# Refining a minibinder against copper resistance protein C

The starting design is a helical minibinder of 64 residues, and its target is copper resistance protein C from Gammaproteobacteria. All structures and binding effects described here are computational predictions, with no experimental measurement behind them.

Target sequence: MKSSNVIRSFALVLAIAAGQFSLQVAHAHAALQQSTPAANAVVASPGQIDLVFNETLIPRASRLKLLMKHGSSTMPIENFTTEIVNNGKTLRAKLPGPLAPGVYTVEYRAVGGDNHPMPGSFSFTVR

Starting binder sequence: QKELSDEFLAFFLDMLEEVAERGGYDESDDRVWDEAYEEIKRYAKQNGFDFDDEYFEEFRRKFA

Backbone model:
């Protein structure tokens, strides 16, 4: 019965699509897949910092901060620019010049299509 | 569901971060959200951003 099989297949496809759109808001969050420098890496001064996410980001709502460890406190590094590249999945900080040796923390907020902010942080060391 | 403009969403999230930083709290802390609520509403009104109290509470519940 070809018409019965087509109806069954159509209903399955609609149910999957509706389920994915309706039921997966909580699972459609931006998530960091990798970074350069990697977390806890010891590197020479990088020219840029890349955060690669699992989905396309909303540029205006996604950002990062760079902090240098200074004794028991931190000092913000503010003289860099950011851009979204790699079909919207990479948040890039372009550094204007060499970073001094030390421990740096990247704090980020990534926002994907579900408008849910995903904050996170990691550190790396410049030598 | 109503959608925030990307510009208001960015301000919304930036304000939460500022409130958390001022108070020395984590951004998930209820005190951050309680303190930020009236400031975010005021800014939206002053700048013509579309804002819905129901959306704020729904978004807050999802942020965890």
């Amino acid at each position: 019965m070809k018409s019965s099989n087509v109806i069954r297949s159509f209903a399955l496809v609609l149910a999957i699509a509706a389920g994915q759109f309706s039921l997966q808001v909580a699972h459609a969050h931006a998530a960091l897949q990798q970074s350069t420098p990697a977390a806890n890496a010891v590197v020479a001064s990088p020219g840029q910092i890349d955060l690669v996410f699992n989905e396309t980001l909303i540029p205006r709502a996604s950002r990062l901060k760079l902090l240098m460890k200074h004794g028991s406190s931190t000092m913000p590094i503010e003289n860099f620019t950011t851009e979204i590249v790699n079909n919207g999945k990479t948040l890039r900080a372009k550094l204007p010049g060499p970073l001094a040796p030390g421990v740096y923390t990247v704090e980020y907020r990534a926002v994907g299509g579900d408008n849910h902010p995903m904050p996170g942080s990691f550190s790396f060391t410049v030598r | 569901q109503k959608e925030l403009s990307d510009e208001f969403l960015a301000f919304f999230l930036d304000m939460l971060e500022e409130v958390a930083e001022r108070g020395g709290y984590d951004e998930s802390d209820d005190r951050v959200w309680d303190e930020a609520y009236e400031e975010i509403k005021r800014y939206a009104k002053q700048n013509g951003f579309d804002f819905d109290d129901e959306y704020f509470e729904e978004f807050r519940r999802k942020f965890a």

Helix 1 of the binder supplies most of the interface. Its Asp6 rests against target Ile58, Glu7 against Arg60, Leu9 against Ala61 and Asn115, Ala10 against Arg60 and Ala61, and Leu13 against Arg109 and Pro117. Binder Asp14 forms a salt bridge with target Arg109, while Glu17 pairs with both Arg63 and Arg109, which lie on strands. From helix 3, Phe59 and Phe63 meet the target loop at Pro117, and the backbone of Lys62 hydrogen-bonds to target His116.

Each trial is compared with the parent sequence, the best design up to that point. Swaps always refer to binder residues.

## Trial 1

Swapping Leu13 to Asp and Glu21 to Leu, both in helix 1, is predicted to impair binding severely. The variant cannot be placed reliably on the target. Glu21 has no lasting contact to lose, whereas Leu13 lies against target Arg109 and Pro117. Aspartate might seem a natural partner for arginine, but it probably cannot replace a nonpolar surface against the proline ring. The parent sequence stays.

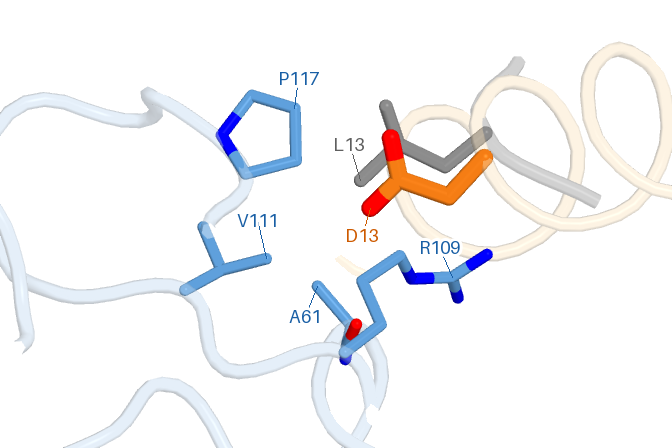
Leu13 to Asp, overlaid on the parent's pose near target Ala61, Arg109, Val111 and Pro117, with the old side chain gray, the new one orange and target residues blue. These views use one predicted model apiece and draw its polar contacts as dashes; the description keeps to bonds found in a majority of the models.

## Trial 2

Glu7 to Asp in helix 1, with Lys62 to Arg in helix 3, leaves predicted binding about the same. Asp7 forms a salt bridge with target Arg60, where Glu7 simply rests against it. Arg62 only grazes target His116, without the backbone hydrogen bond of Lys62. Both swaps preserve charge, and the gain and loss may cancel. Neither is kept.

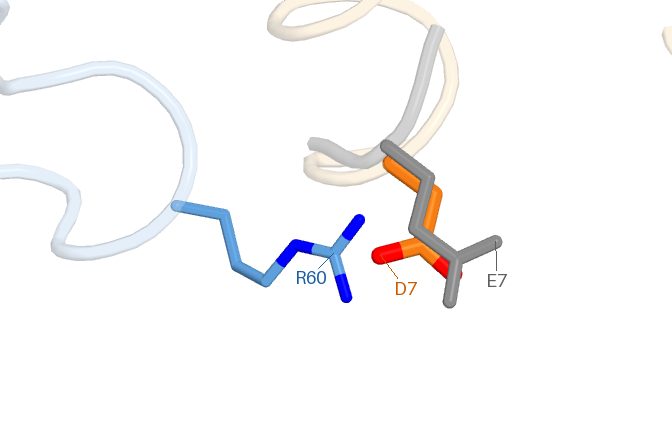
Glu7 to Asp beside target Arg60.

## Trial 3

Phe11 to Leu and Phe12 to Ile are together predicted to improve binding. Neither helix 1 position holds a contact with the target before or after, so direct interactions do not explain the gain. Smaller aliphatic side chains may change how the helix settles against the rest of the binder. Both swaps enter the parent sequence.

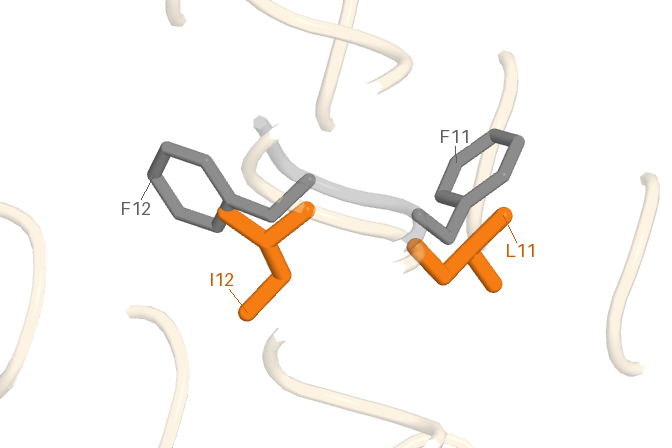
Phe11 to Leu and Phe12 to Ile, with no target residue near enough to draw.

## Trial 4

With Leu13 to Ile and Glu17 to Leu in helix 1, the prediction is for greatly impaired binding. No dependable pose emerges. Leu17 cannot make the salt bridges that join Glu17 to target Arg63 and Arg109. Isoleucine remains hydrophobic but branches closer to the backbone, which may spoil the fit against Arg109 and Pro117. Either could be responsible, and both are discarded.

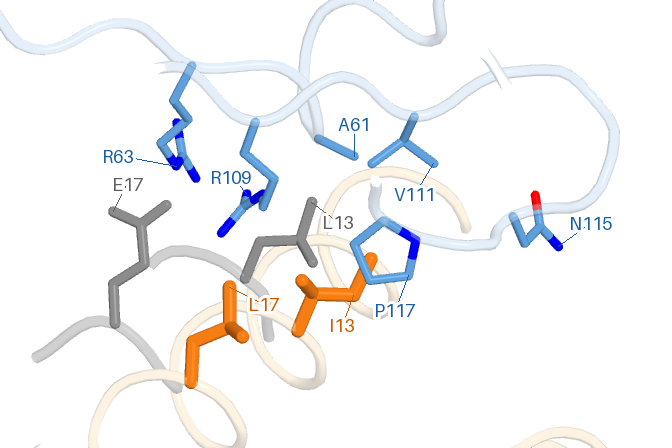
Leu13 to Ile and Glu17 to Leu, facing target residues that include Arg63, Arg109 and Pro117.

## Trial 5

This trial swaps Leu9 to Pro and Glu17 to Lys, and is predicted to impair binding sharply. The binder's position becomes uncertain. Proline lacks the backbone NH that a helix needs, so it may distort helix 1 where Leu9 meets target Ala61 and Asn115. Lys17 brings a positive charge toward target Arg63 and Arg109, which should repel it. The parent sequence is unchanged.

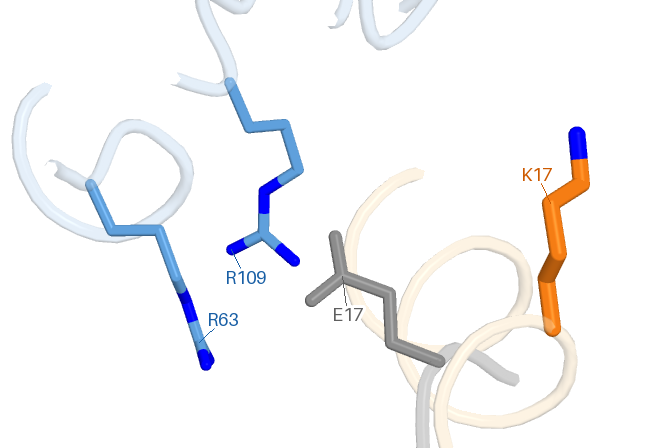
Glu17 to Lys opposite target Arg63 and Arg109.

## Trial 6

Combining Glu7 to Asp with Ala10 to Ile in helix 1 is predicted to impair binding. Asp7 keeps the salt bridge to target Arg60 that Glu7 makes in the current parent, and Ile10, like the alanine, touches Arg60 and Ala61. However, binder Asp6 loses target Ile58, and Leu9 loses Ala61. Since Asp7 appears tolerated in trial 2, a plausible reading is that the bulky isoleucine props this end of the helix away. The pair is dropped.

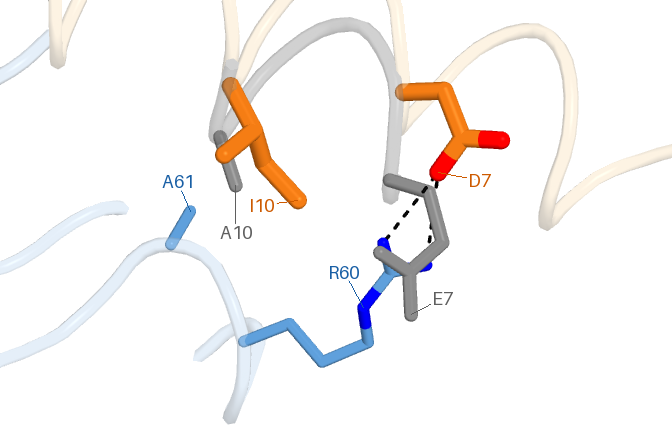
Ala10 to Ile and Glu7 to Asp beside target Arg60 and Ala61.

## Trial 7

Ala10 to Lys and Leu13 to Met, a turn apart on helix 1, are predicted to impair binding heavily. The model finds no convincing placement. Lysine puts a long, positive side chain where a methyl group meets target Arg60 and Ala61. Methionine is nonpolar but more flexible than leucine, and may fit Arg109 and Pro117 less snugly. Neither swap is retained.

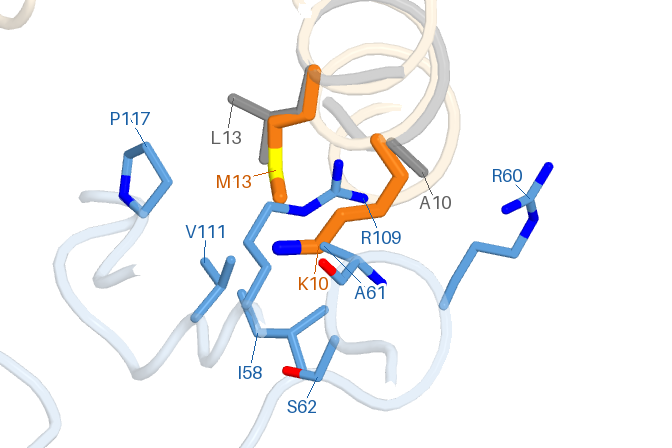
Leu13 to Met and Ala10 to Lys, overlaid on the parent's pose near target Arg60, Ala61, Arg109 and Pro117.

## Trial 8

When Asp6 goes to Phe and Glu17 to Asp, at opposite ends of the helix 1 contact surface, predicted binding is badly impaired. The pose is no longer well defined. Asp17 keeps the negative charge but is one methylene shorter, perhaps too short to span target Arg63 and Arg109. Phenylalanine could suit target Ile58 chemically, yet may be too large there. The parent sequence stands.

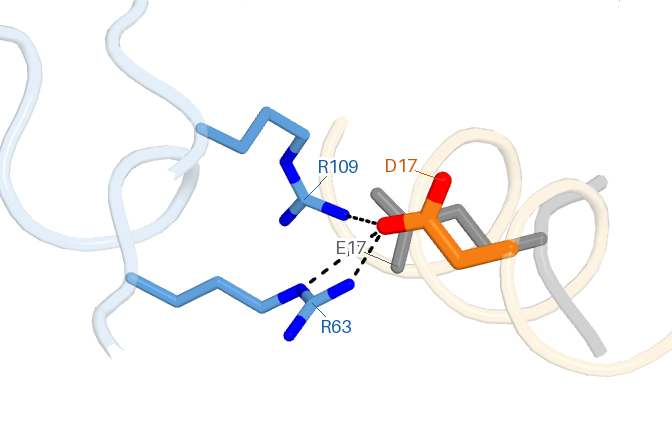
Glu17 to Asp with target Arg63 and Arg109.

## Trial 9

Asp6 to Glu, paired with Glu17 to Lys, is predicted to impair binding strongly. Helix 1 again lacks a trustworthy position on the target. The swap beside target Ile58 only lengthens an acid, whereas the other reverses the charge facing Arg63 and Arg109. That reversal is the likelier cause, though it is not tested alone. Both are set aside.

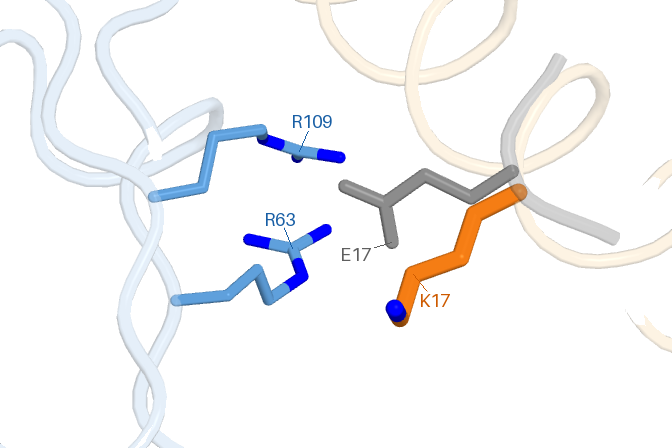
Glu17 to Lys near target Arg63 and Arg109.

## Trial 10

In helix 3, Tyr55 to Gln and Phe63 to Gln are predicted to improve binding. Gln55 gives up the tyrosine's faint contact with target Asn115. Phe63 lies against target His116 and Pro117 in the parent, while Gln63 hydrogen-bonds to His116. The backbone of binder Leu13 also gains a hydrogen bond to target Arg109. Smaller, polar side chains may suit this loop and let helix 1 seat better. Both swaps are carried forward.

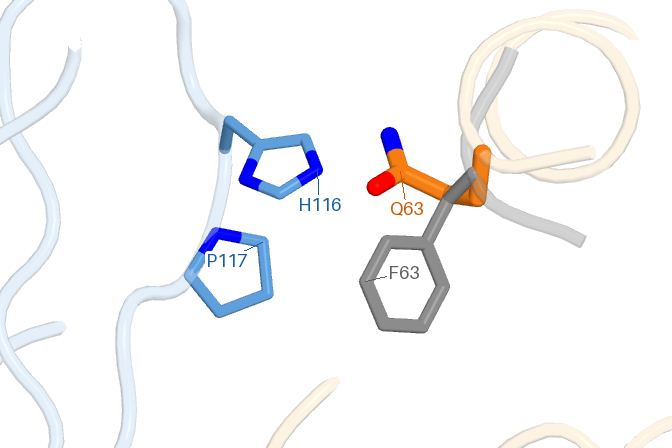
Phe63 to Gln beside target His116 and Pro117.

## Trial 11

Returning Ile12 to Phe in helix 1 and swapping Asp26 to Ser in a loop is predicted to impair binding greatly. Neither position engages the target in either design, so their contacts offer no explanation. The result fits the idea that position 12 shapes the binder from within, but the loop swap could matter just as much. Ile12 and Asp26 remain.

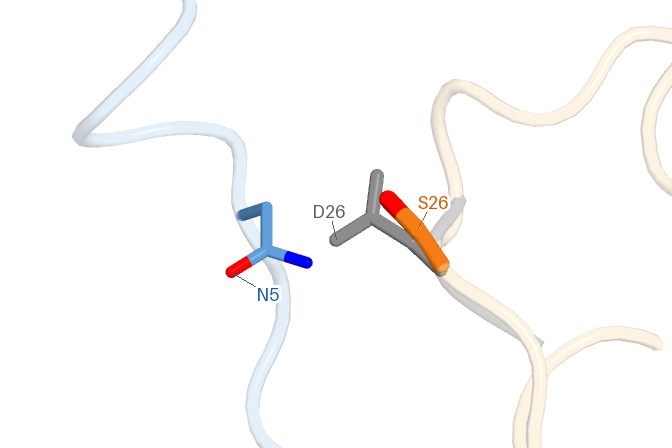
Asp26 to Ser near target Asn5, with the old binder overlaid on the new pose.

## Trial 12

Next come Ala10 to Gly and Glu21 to Asp in helix 1, which are predicted to improve binding. Gly10 only brushes target Arg60, Ala61 and Arg109, and position 21 stays in marginal contact with target Lys65. Binder Asp14 gains a salt bridge to Arg60, although Glu17 loses its packing against Arg109 and Gln63 its hydrogen bond to His116. Glycine usually costs helix stability, but here it may give Arg60 room to reach Asp14. That would agree with the poorer results for Ile10 and Lys10. The pair joins the parent sequence.

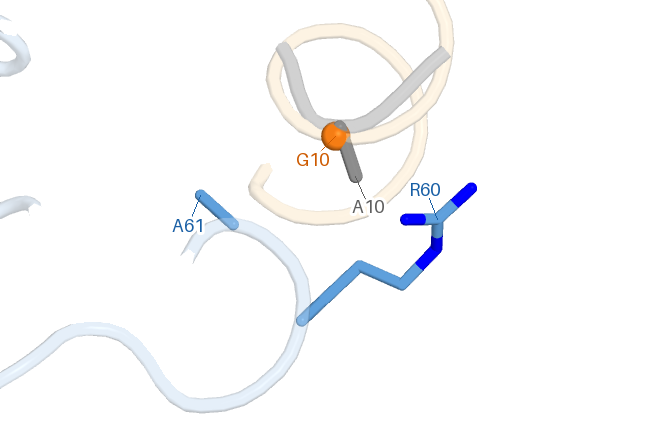
Ala10 to Gly next to target Arg60 and Ala61.

## Trial 13

For Glu7 to Tyr with Glu17 to Lys, the predicted result is a major impairment of binding. No credible pose is found. In the parent, Glu7 pairs with target Arg60, and Glu17 now reaches Lys65 as well as Arg63 and Arg109. A neutral tyrosine and a positive lysine can replace none of these salt bridges from helix 1, which probably explains the loss. Neither is adopted.

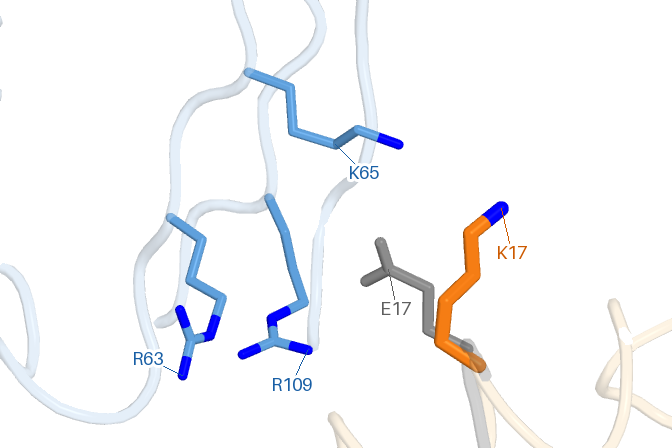
Glu17 to Lys facing target Arg63, Lys65 and Arg109.

## Trial 14

Glu7 to Asp in helix 1 and Gln46 to Glu in helix 2 have little predicted effect on binding. The shorter Asp7 loses the salt bridge and only skims target Arg60, while position 46 stays clear of the interface. This bridge seems dispensable, perhaps because binder Asp14 also pairs with Arg60 in the parent. The parent sequence is retained.

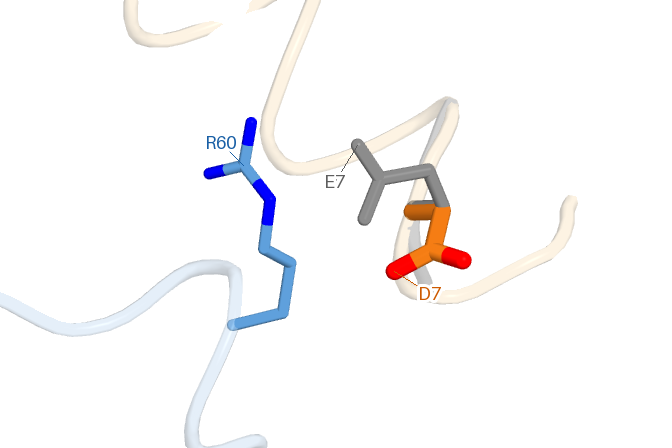
Glu7 to Asp near target Arg60.

## Trial 15

Swapping Glu3 to Pro and Glu58 to Asp leaves predicted binding essentially unchanged. Neither position makes a persistent contact with the target. Position 3 lies in the loop before helix 1, where proline is probably easier to accommodate than at position 9, and the helix 3 swap preserves charge. Neither is carried forward.

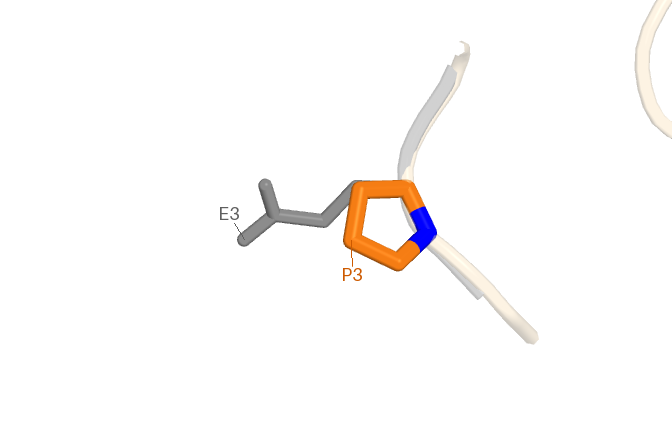
Glu3 to Pro, with no target residue close enough to show.

## Trial 16

Leu9 to Val and Glu17 to Lys, both in helix 1, are predicted to impair binding substantially. The shorter Val9 still touches target Asn115 but loses Ala61. Lys17 makes no lasting contact, forfeiting the bridges to target Arg63, Lys65 and Arg109. Binder Asp14 trades Arg60 for Arg63, and Gln63 gains a hydrogen bond to the backbone of target Asn115. These adjustments apparently fall well short of compensating, and the parent sequence stays.

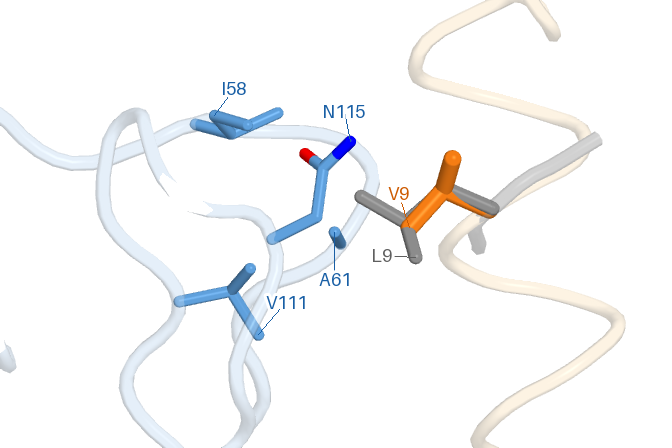
Leu9 to Val among target Ile58, Ala61, Val111 and Asn115.

## Trial 17

Leu13 to Asp in helix 1, with Gln63 to Ile in helix 3, is predicted to impair binding severely. The binder has no reliable placement. Gln63 only grazes the target loop from Asn115 to Pro117, whereas Leu13 lies firmly against Arg109 and Pro117. As in trial 1, putting a charge into this nonpolar contact is the likelier cause. Both swaps are rejected.

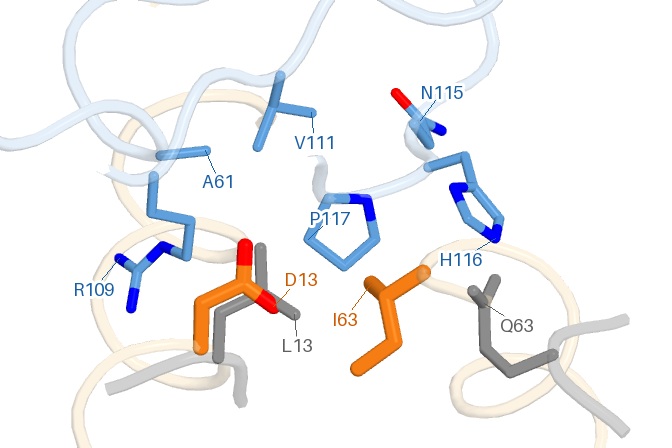
Leu13 to Asp and Gln63 to Ile, overlaid on the parent's pose near target Arg109, Asn115, His116 and Pro117.

## What this target wants from a binder

The best design is the one from trial 12. It carries Ala10 to Gly, Phe11 to Leu, Phe12 to Ile, Glu21 to Asp, Tyr55 to Gln and Phe63 to Gln. It is predicted to bind far better than the starting design, and its interface is modelled with confidence.

Final binder sequence: QKELSDEFLGLILDMLEEVADRGGYDESDDRVWDEAYEEIKRYAKQNGFDFDDEQFEEFRRKQA

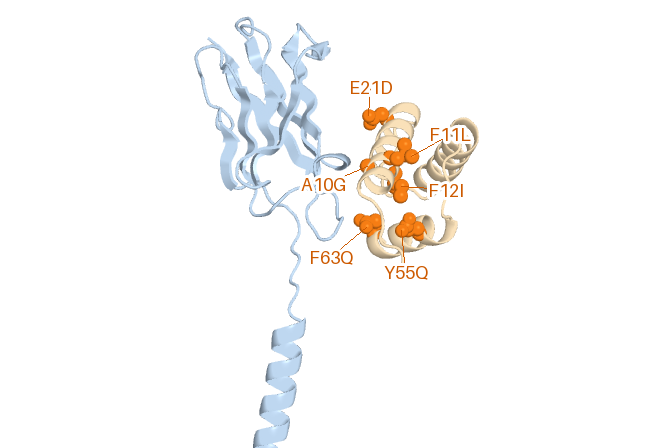
The final complex, with the target pale blue, the binder pale orange and side chains that differ from the start as orange spheres.

The predictions favor a helix that presents acids to the target's basic side chains and leucines to the nonpolar surfaces beside them. Binder Glu17 bridges target Arg63, Lys65 and Arg109, and appears to need both its charge and its length. Asp14 pairs with Arg60 and Arg109. Glu7 also pairs with Arg60, though aspartate seems acceptable there. Leu13 lies against Arg109 and Pro117, with a backbone hydrogen bond to Arg109. Leu9 meets Ala61 and Asn115, and Asp6 rests on Ile58.

Around these contacts, the predictions favor a minimal residue at position 10, aliphatic side chains at 11 and 12, and glutamines at 55 and 63. They argue against bulk at position 10, proline within helix 1, and replacing Leu9, Leu13 or Glu17, even with close chemical relatives. Every swap is tested in a pair, so these preferences for individual positions remain inferences.